The starting design was a nanobody modelled against a RelE family toxin from a type II toxin-antitoxin system in Cytophagales, with all three CDRs touching the target.

Target sequence: MDSGIEPKHYTVQFDETALSDLKSLPKQAQAQILKAAKKLVQLARPSGSRQLKGYEKLYRLRTGDYRIIYAIENDILTVLIVAIGDRKQVYEDLSRRINR

Starting nanobody: QVQLVESGGGLAKPGGSLRLSCVATGTILRLQRQGWYRQAPGKDRELVAEIRWRFITDYADSVKGRFTISRDDAKNAVYLQMSDLKSEDTAVYYCNIRSREFVAGSVEDHDYWGQGTRVTVSS

Structure prediction before any mutation:
């Protein structure tokens, strides 16, 4: 596996509940979030991404007032988006959905 | 080309057990949603159990405590362990795999079904 700088393309998938989160938002917010998610196709940890404390292998990507919570599976070059929402709601939703 | 092959159905007595298996080829299950559905004669297909990577596992109320869904990543397979079987569990059981992939700026739905495996529970 090549290191560092080479272009890798990730398959980006939405969990069913994350897609529901997205669809519950205004159309402009949906477009903003999809544009941010496009960064994950090219780089699984782009600028604005941080690993979450308290969860193994979960990351959040920030776009304006919204957060995209996602997992990375590097051996199959896949990102799974698991929650989407504003700063407060997204972490409350995550705690109800995912085993730590 | 994605293929799902169910097995493990058959005849059971009330109180008995069966283990259903679904092996996938042409896709990798690990991050996809897997579910077991069933359809009894004259009824609509209903969700029995679903498993998603690291999410809380979900079950129909009628099977809670009796059925367990699990996944084996190495075998690319999903299972339904059925215990304390009842006559109302008689149905054709279907394996389902679903994923929603972000392609060219939009989300595409991928939905695959097996052919089904029959479970009959009778005294």

Numbering runs sequentially along each chain, not by an antibody scheme. In CDR3, R100 and F102 made backbone hydrogen bonds to the target's strand at F14 and V12, while F102 also reached the helical residues L34, K38 and V41. In CDR1, L31 lay against the target's E73, I76, T78 and L80, and W53 of CDR2 joined it at L80. The binder's R30, R33 and R52 formed salt bridges to D75, E16 and D15, respectively.

All structures and binding outcomes here came from prediction, not measurement. Each step was compared with the baseline, the best design up to that point.

Step 1 combined L31I and R54K, and the variant was predicted to bind far worse. No reliable pose emerged, so nothing could be said about what replaced L31's packing or R54's hydrogen bond to the backbone of the target's E56. This step could not separate the two swaps.

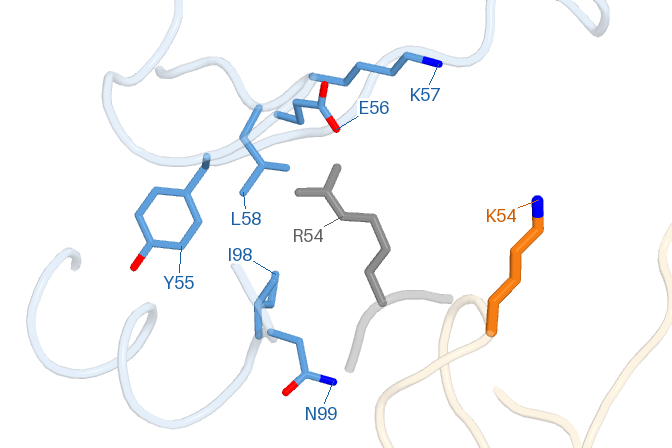
R54K laid onto the earlier pose near target E56, K57 and L58, with the old side chain gray, the new one orange and target residues blue. These views use one predicted model apiece and draw its polar contacts as dashes; some don't hold up in repeat predictions, and the text doesn't count them.

In step 2, with R52K, predicted binding was diminished. Arginine had rested against the target's D15 and formed a salt bridge with it, whereas lysine only grazed D15 and T17. The R54 bond to target E56 also went. The charge was unchanged, so arginine's reach and flat guanidinium group probably mattered in this pose.

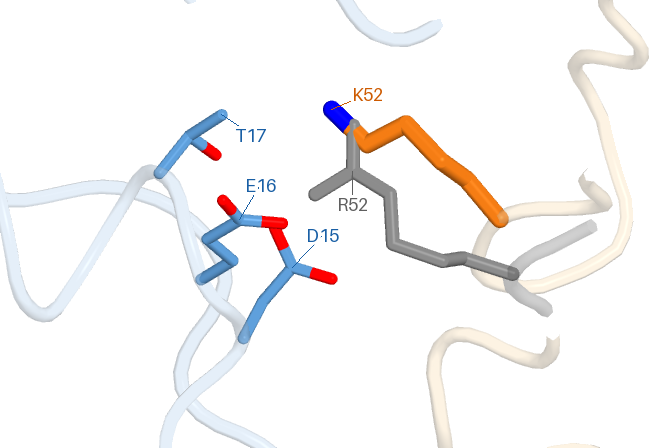
R52K beside target D15, E16 and T17.

Under I56V, in step 3, computed binding was about the same. This CDR2 residue went from brushing the target's R97 to making a backbone hydrogen bond with it. The extra bond brought no evident benefit, and the swap was left behind.

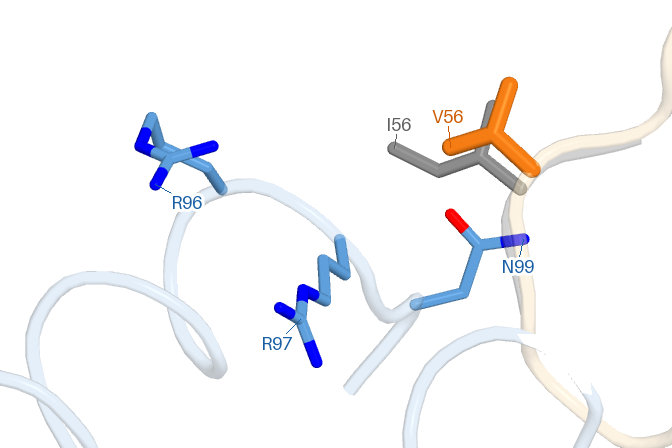
I56V near target R96, R97 and N99.

Step 4, E101H, gave what was probably a much worse binder, going by the prediction. Glutamate had leaned on the target's T11; histidine instead lay against Q13 and hydrogen-bonded to it. That modest exchange along the strand did not explain so large a drop.

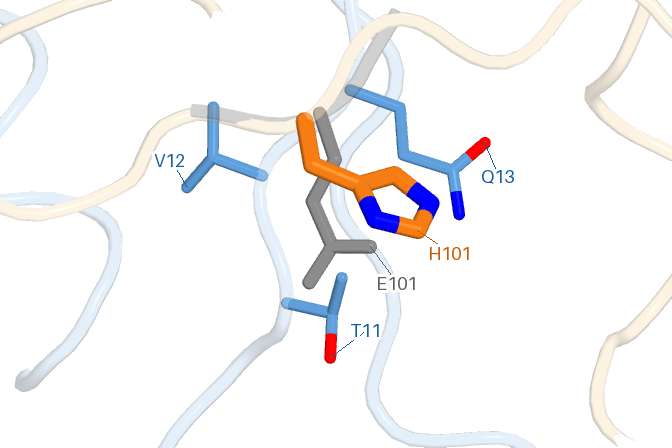
E101H beside target T11, V12 and Q13.

Following R33T and W53F in step 5, the complex showed essentially unchanged predicted binding. Threonine replaced the salt bridge to the target's E16 with a hydrogen bond. Phenylalanine spread from L80 across the hydrophobic patch of L58, A71, V82 and I98, although the binder's L31 lost L80. Gains and losses may have cancelled, and neither swap was kept.

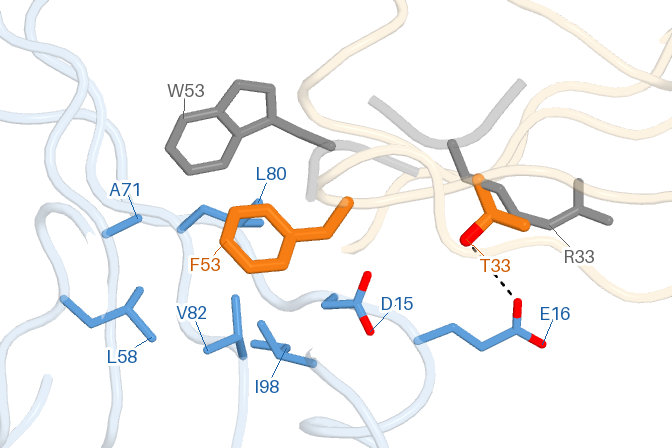
W53F and R33T with target D15, E16, L58, L80 and V82.

Step 6 was L31I alone, and this variant was expected to bind far worse. Leucine's seat on the target's E73, I76, T78 and L80 gave way to no dependable pose at all. Isoleucine is just as hydrophobic but branches next to the backbone, which may have suited this site poorly. This swap was enough to account for step 1, leaving R54K unjudged.

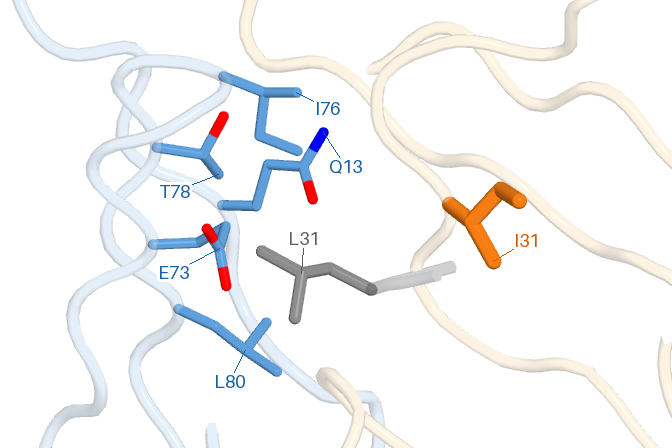
L31I among target Q13, E73, I76, T78 and L80.

With L31F and R52V in step 7, modelled binding was greatly diminished. The pose shifted, F31 found no stable contact, and V52 merely skimmed the target's D15, whose salt bridge passed to the binder's R33. Binder L29 and Q32 picked up I76 and L80, but R30, R54 and E101 lost their holds on D75, E56 and T11. Losing R52 was a plausible cause, given step 2, though it was not isolated here.

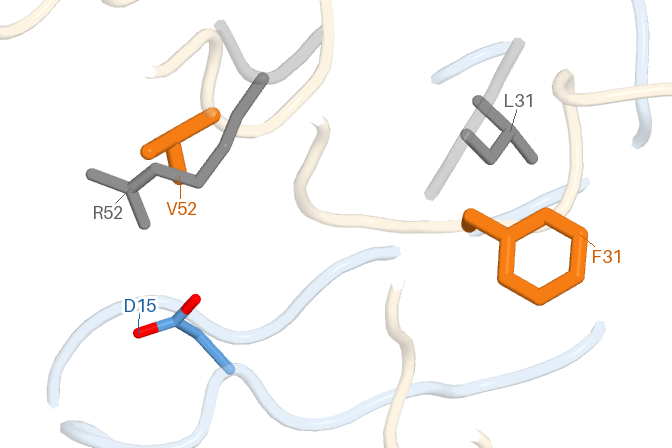
L31F and R52V with target D15, the old binder laid onto the new pose.

Under R54G, in step 8, predicted binding was roughly unaffected, although the pose moved. Glycine gave up the bond to the target's E56 and hardly touched K57. The salt bridges to D75 and D15 and the backbone bond to F14 disappeared too. Instead, binder E50 paired with the target's R100, and binder R52 bonded to the backbone of R97 while sitting close to that same positively charged R100. These new contacts may have compensated, and the swap was not kept.

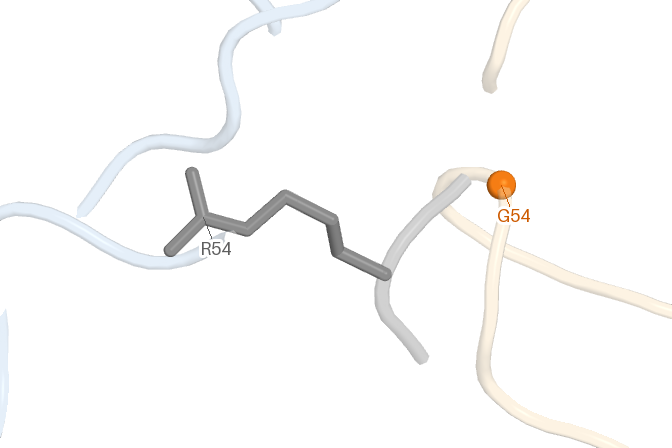
R54G with the old binder laid onto the new pose and no target residue close enough to draw.

Step 9, F102L with G105L, produced a better binder by prediction and became the baseline. L102 preserved the backbone bond to the target's V12 and the contacts with V12, F14 and K38, trading L34 and V41 for A37. Where glycine had only brushed L34, L105 lay against K35 and K38, whose long aliphatic stems can accommodate a hydrophobic neighbour. Binder R54 also gained L58. Wider coverage of the helix may have helped, but neither swap could be credited alone.

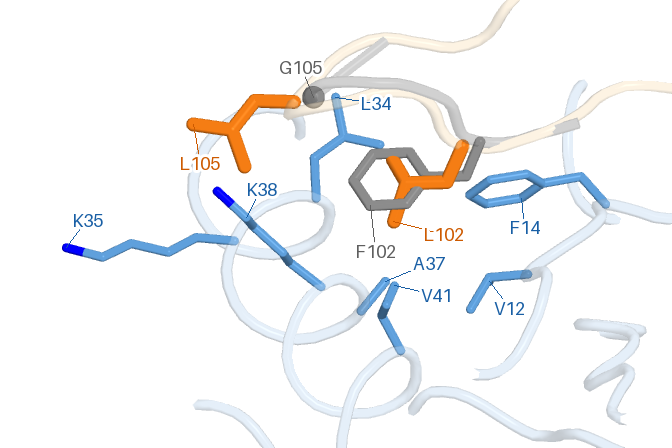
F102L and G105L against target V12, F14, L34, K35, A37 and K38.

Following L31Y, L102I, L105G and S106N in step 10, predicted binding was severely impaired. With no trustworthy pose, the new residues' contacts could not be read. The set altered the CDR1 anchor, put a beta-branched residue against the target's V12, removed the side chain covering K35 and K38, and changed a serine that had just grazed L34. Any of these could have contributed.

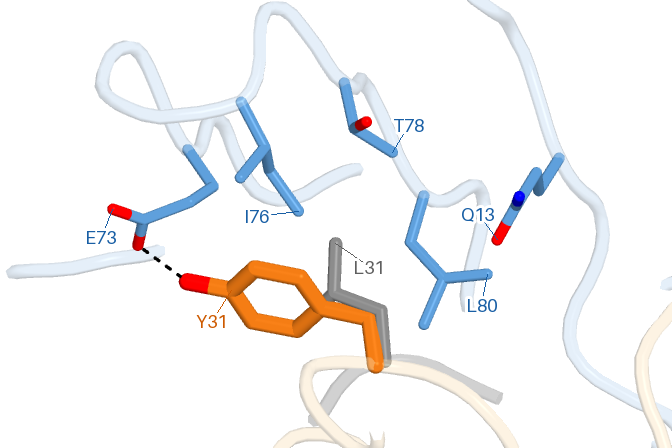
L31Y among target Q13, E73, I76, T78 and L80.

The E101W variant of step 11 was computed to bind better and was carried forward. Tryptophan retained glutamate's contact with the target's T11 and added Q13. Its broad ring probably covered more of the strand's face than either glutamate or the histidine of step 4, each of which had engaged just one of those residues.

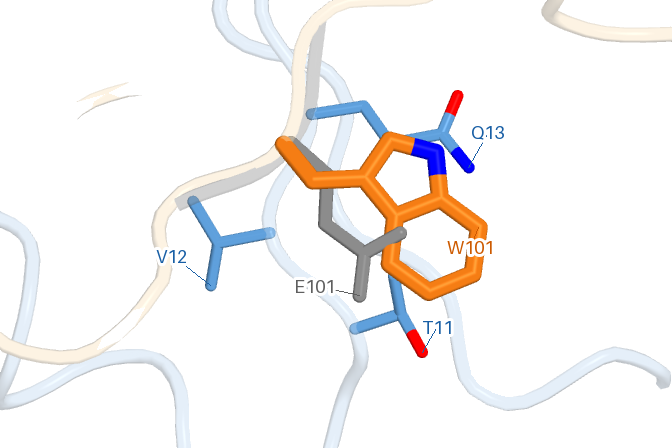
E101W beside target T11, V12 and Q13.

With R30G and L105W in step 12, predicted binding fell sharply. R30 had by then bridged the target's E73 and D75 and rested on I76, whereas glycine made only glancing contacts. W105 touched the same lysines as leucine. Binder I28, W53 and R54 lost I76, L58 and E56, though R54 gained a salt bridge to E73 and L31 a backbone bond to Q13. Removing the arginine from its acidic patch seemed the likelier cause, but the swaps were not separated.

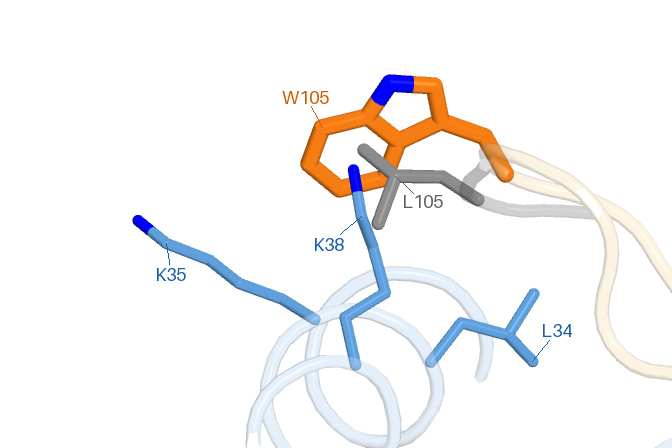
L105W beside target L34, K35 and K38.

Under R33N and A104W, in step 13, modelled binding was far worse. R33 had been only lightly touching the target's E16 in this baseline, and asparagine had no consistent partner. W104 went well beyond alanine's faint contact with K38, settling against V12, A37, K38 and V41. The contacts did not explain the loss, though the ring may have crowded a site already served by binder L102.

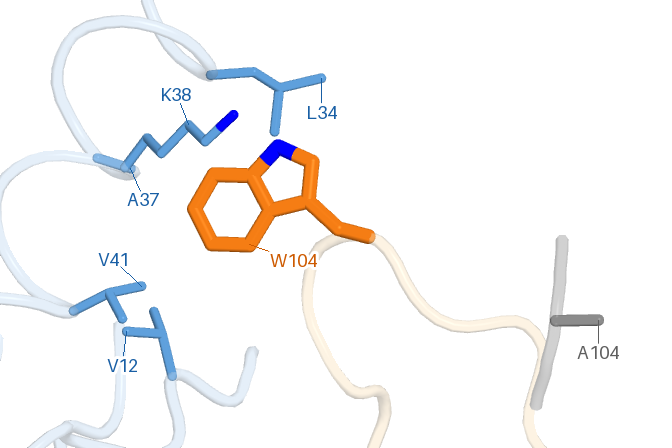
A104W near target V12, A37, K38 and V41, the old binder laid onto the new pose.

Step 14, L31F alone, was probably a neutral change in predicted binding. The ring exchanged the target's I76 for A71, I72 and V79 while keeping E73, T78 and L80, and binder R30 settled against E73. The swap was not adopted here, but it showed that phenylalanine fitted this baseline, pointing further towards R52V as the problem in step 7.

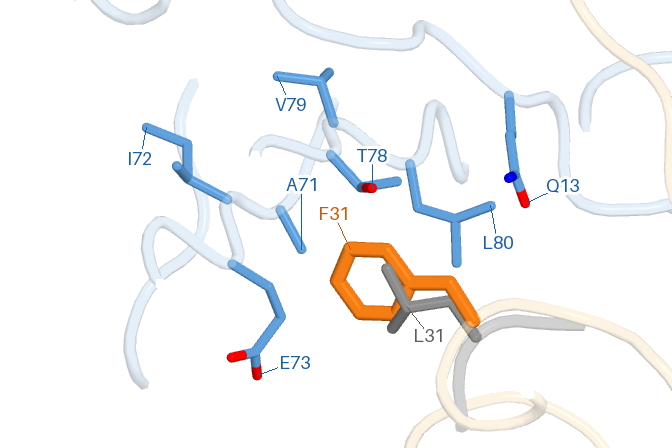
L31F against target A71, I72, E73, T78, V79 and L80.

Following I28P, L31F, S99R and R100I in step 15, the complex showed improved predicted binding and became the baseline. P28 stayed on the target's I76, F31 repeated its broad packing and added a backbone bond to Q13, and R99, like serine, hardly touched the target. I100 kept the backbone bond to F14 and extended its side-chain contacts from L19 to F14 and E16. Binder R52 gained E16 and V107 gained L34, while W101 lost T11. A snugger hydrophobic fit around F14 may have helped. Since L31F alone had been neutral, the gain presumably needed at least one of its companions.

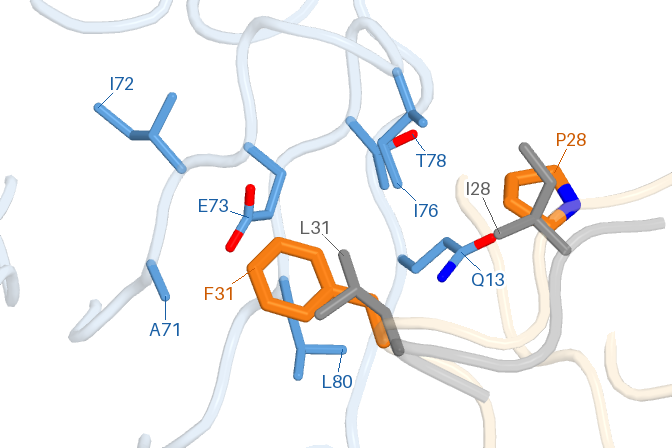
L31F and I28P with target Q13, A71, E73, I76, T78 and L80.

Step 16 combined I100L, L102A, V107T and D109L, and the variant was predicted to bind far worse. L100 reproduced isoleucine's contacts, but A102 lost the backbone bond to the target's V12 and the packing against V12, A37 and K38, touching only F14. T107 lost L34, and L109 found no steady partner where aspartate had grazed L19. Binder R52, R54 and L105 also let go of E16, N99 and K38. Shrinking residue 102 was the leading suspect, though not proven.

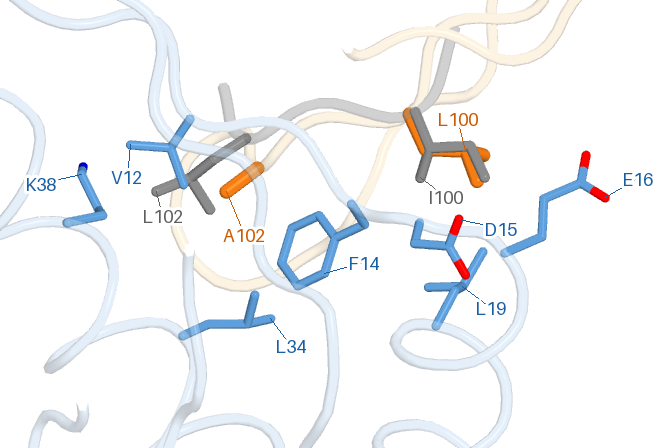
I100L and L102A with target V12, F14, E16, L19, L34 and K38.

The best design was therefore that of step 15, carrying I28P, L31F, S99R, R100I, E101W, F102L and G105L. It had a confidently modelled interface and was predicted to bind far better than the start.

Final nanobody: QVQLVESGGGLAKPGGSLRLSCVATGTPLRFQRQGWYRQAPGKDRELVAEIRWRFITDYADSVKGRFTISRDDAKNAVYLQMSDLKSEDTAVYYCNIRRIWLVALSVEDHDYWGQGTRVTVSS

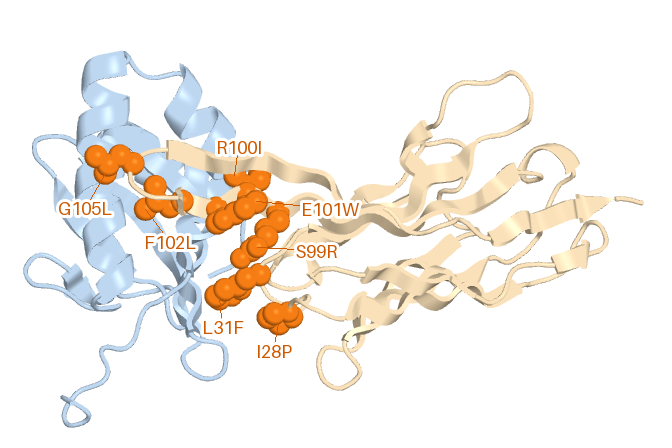
The final complex, with the target pale blue, the binder pale orange and side chains that differ from the start as orange spheres.

For this target, the predictions favored a CDR3 whose backbone at 100 and 102 paired with the target's F14 and V12. Around that pairing they favored hydrophobic side chains: isoleucine at 100 and valine at 107 over F14 and L19, and leucines at 102 and 105 against the helix bearing K38. Tryptophan at 101, over Q13, was the only swap shown to help on its own. Binder position 31 accepted leucine or phenylalanine against the target's T78 and L80, with an aromatic at 53 on the adjoining hydrophobic patch. The favored designs also kept arginine at 30 for the target's E73 and D75, and at 52 for D15.

The predictions argued against isoleucine at 31, histidine at 101 and lysine at 52. Less certainly, because the swaps came in groups, they discouraged stripping the side chain from 30 or 102 and adding bulk at 104. Neither a conservative swap nor extra contacts guaranteed a good predicted outcome.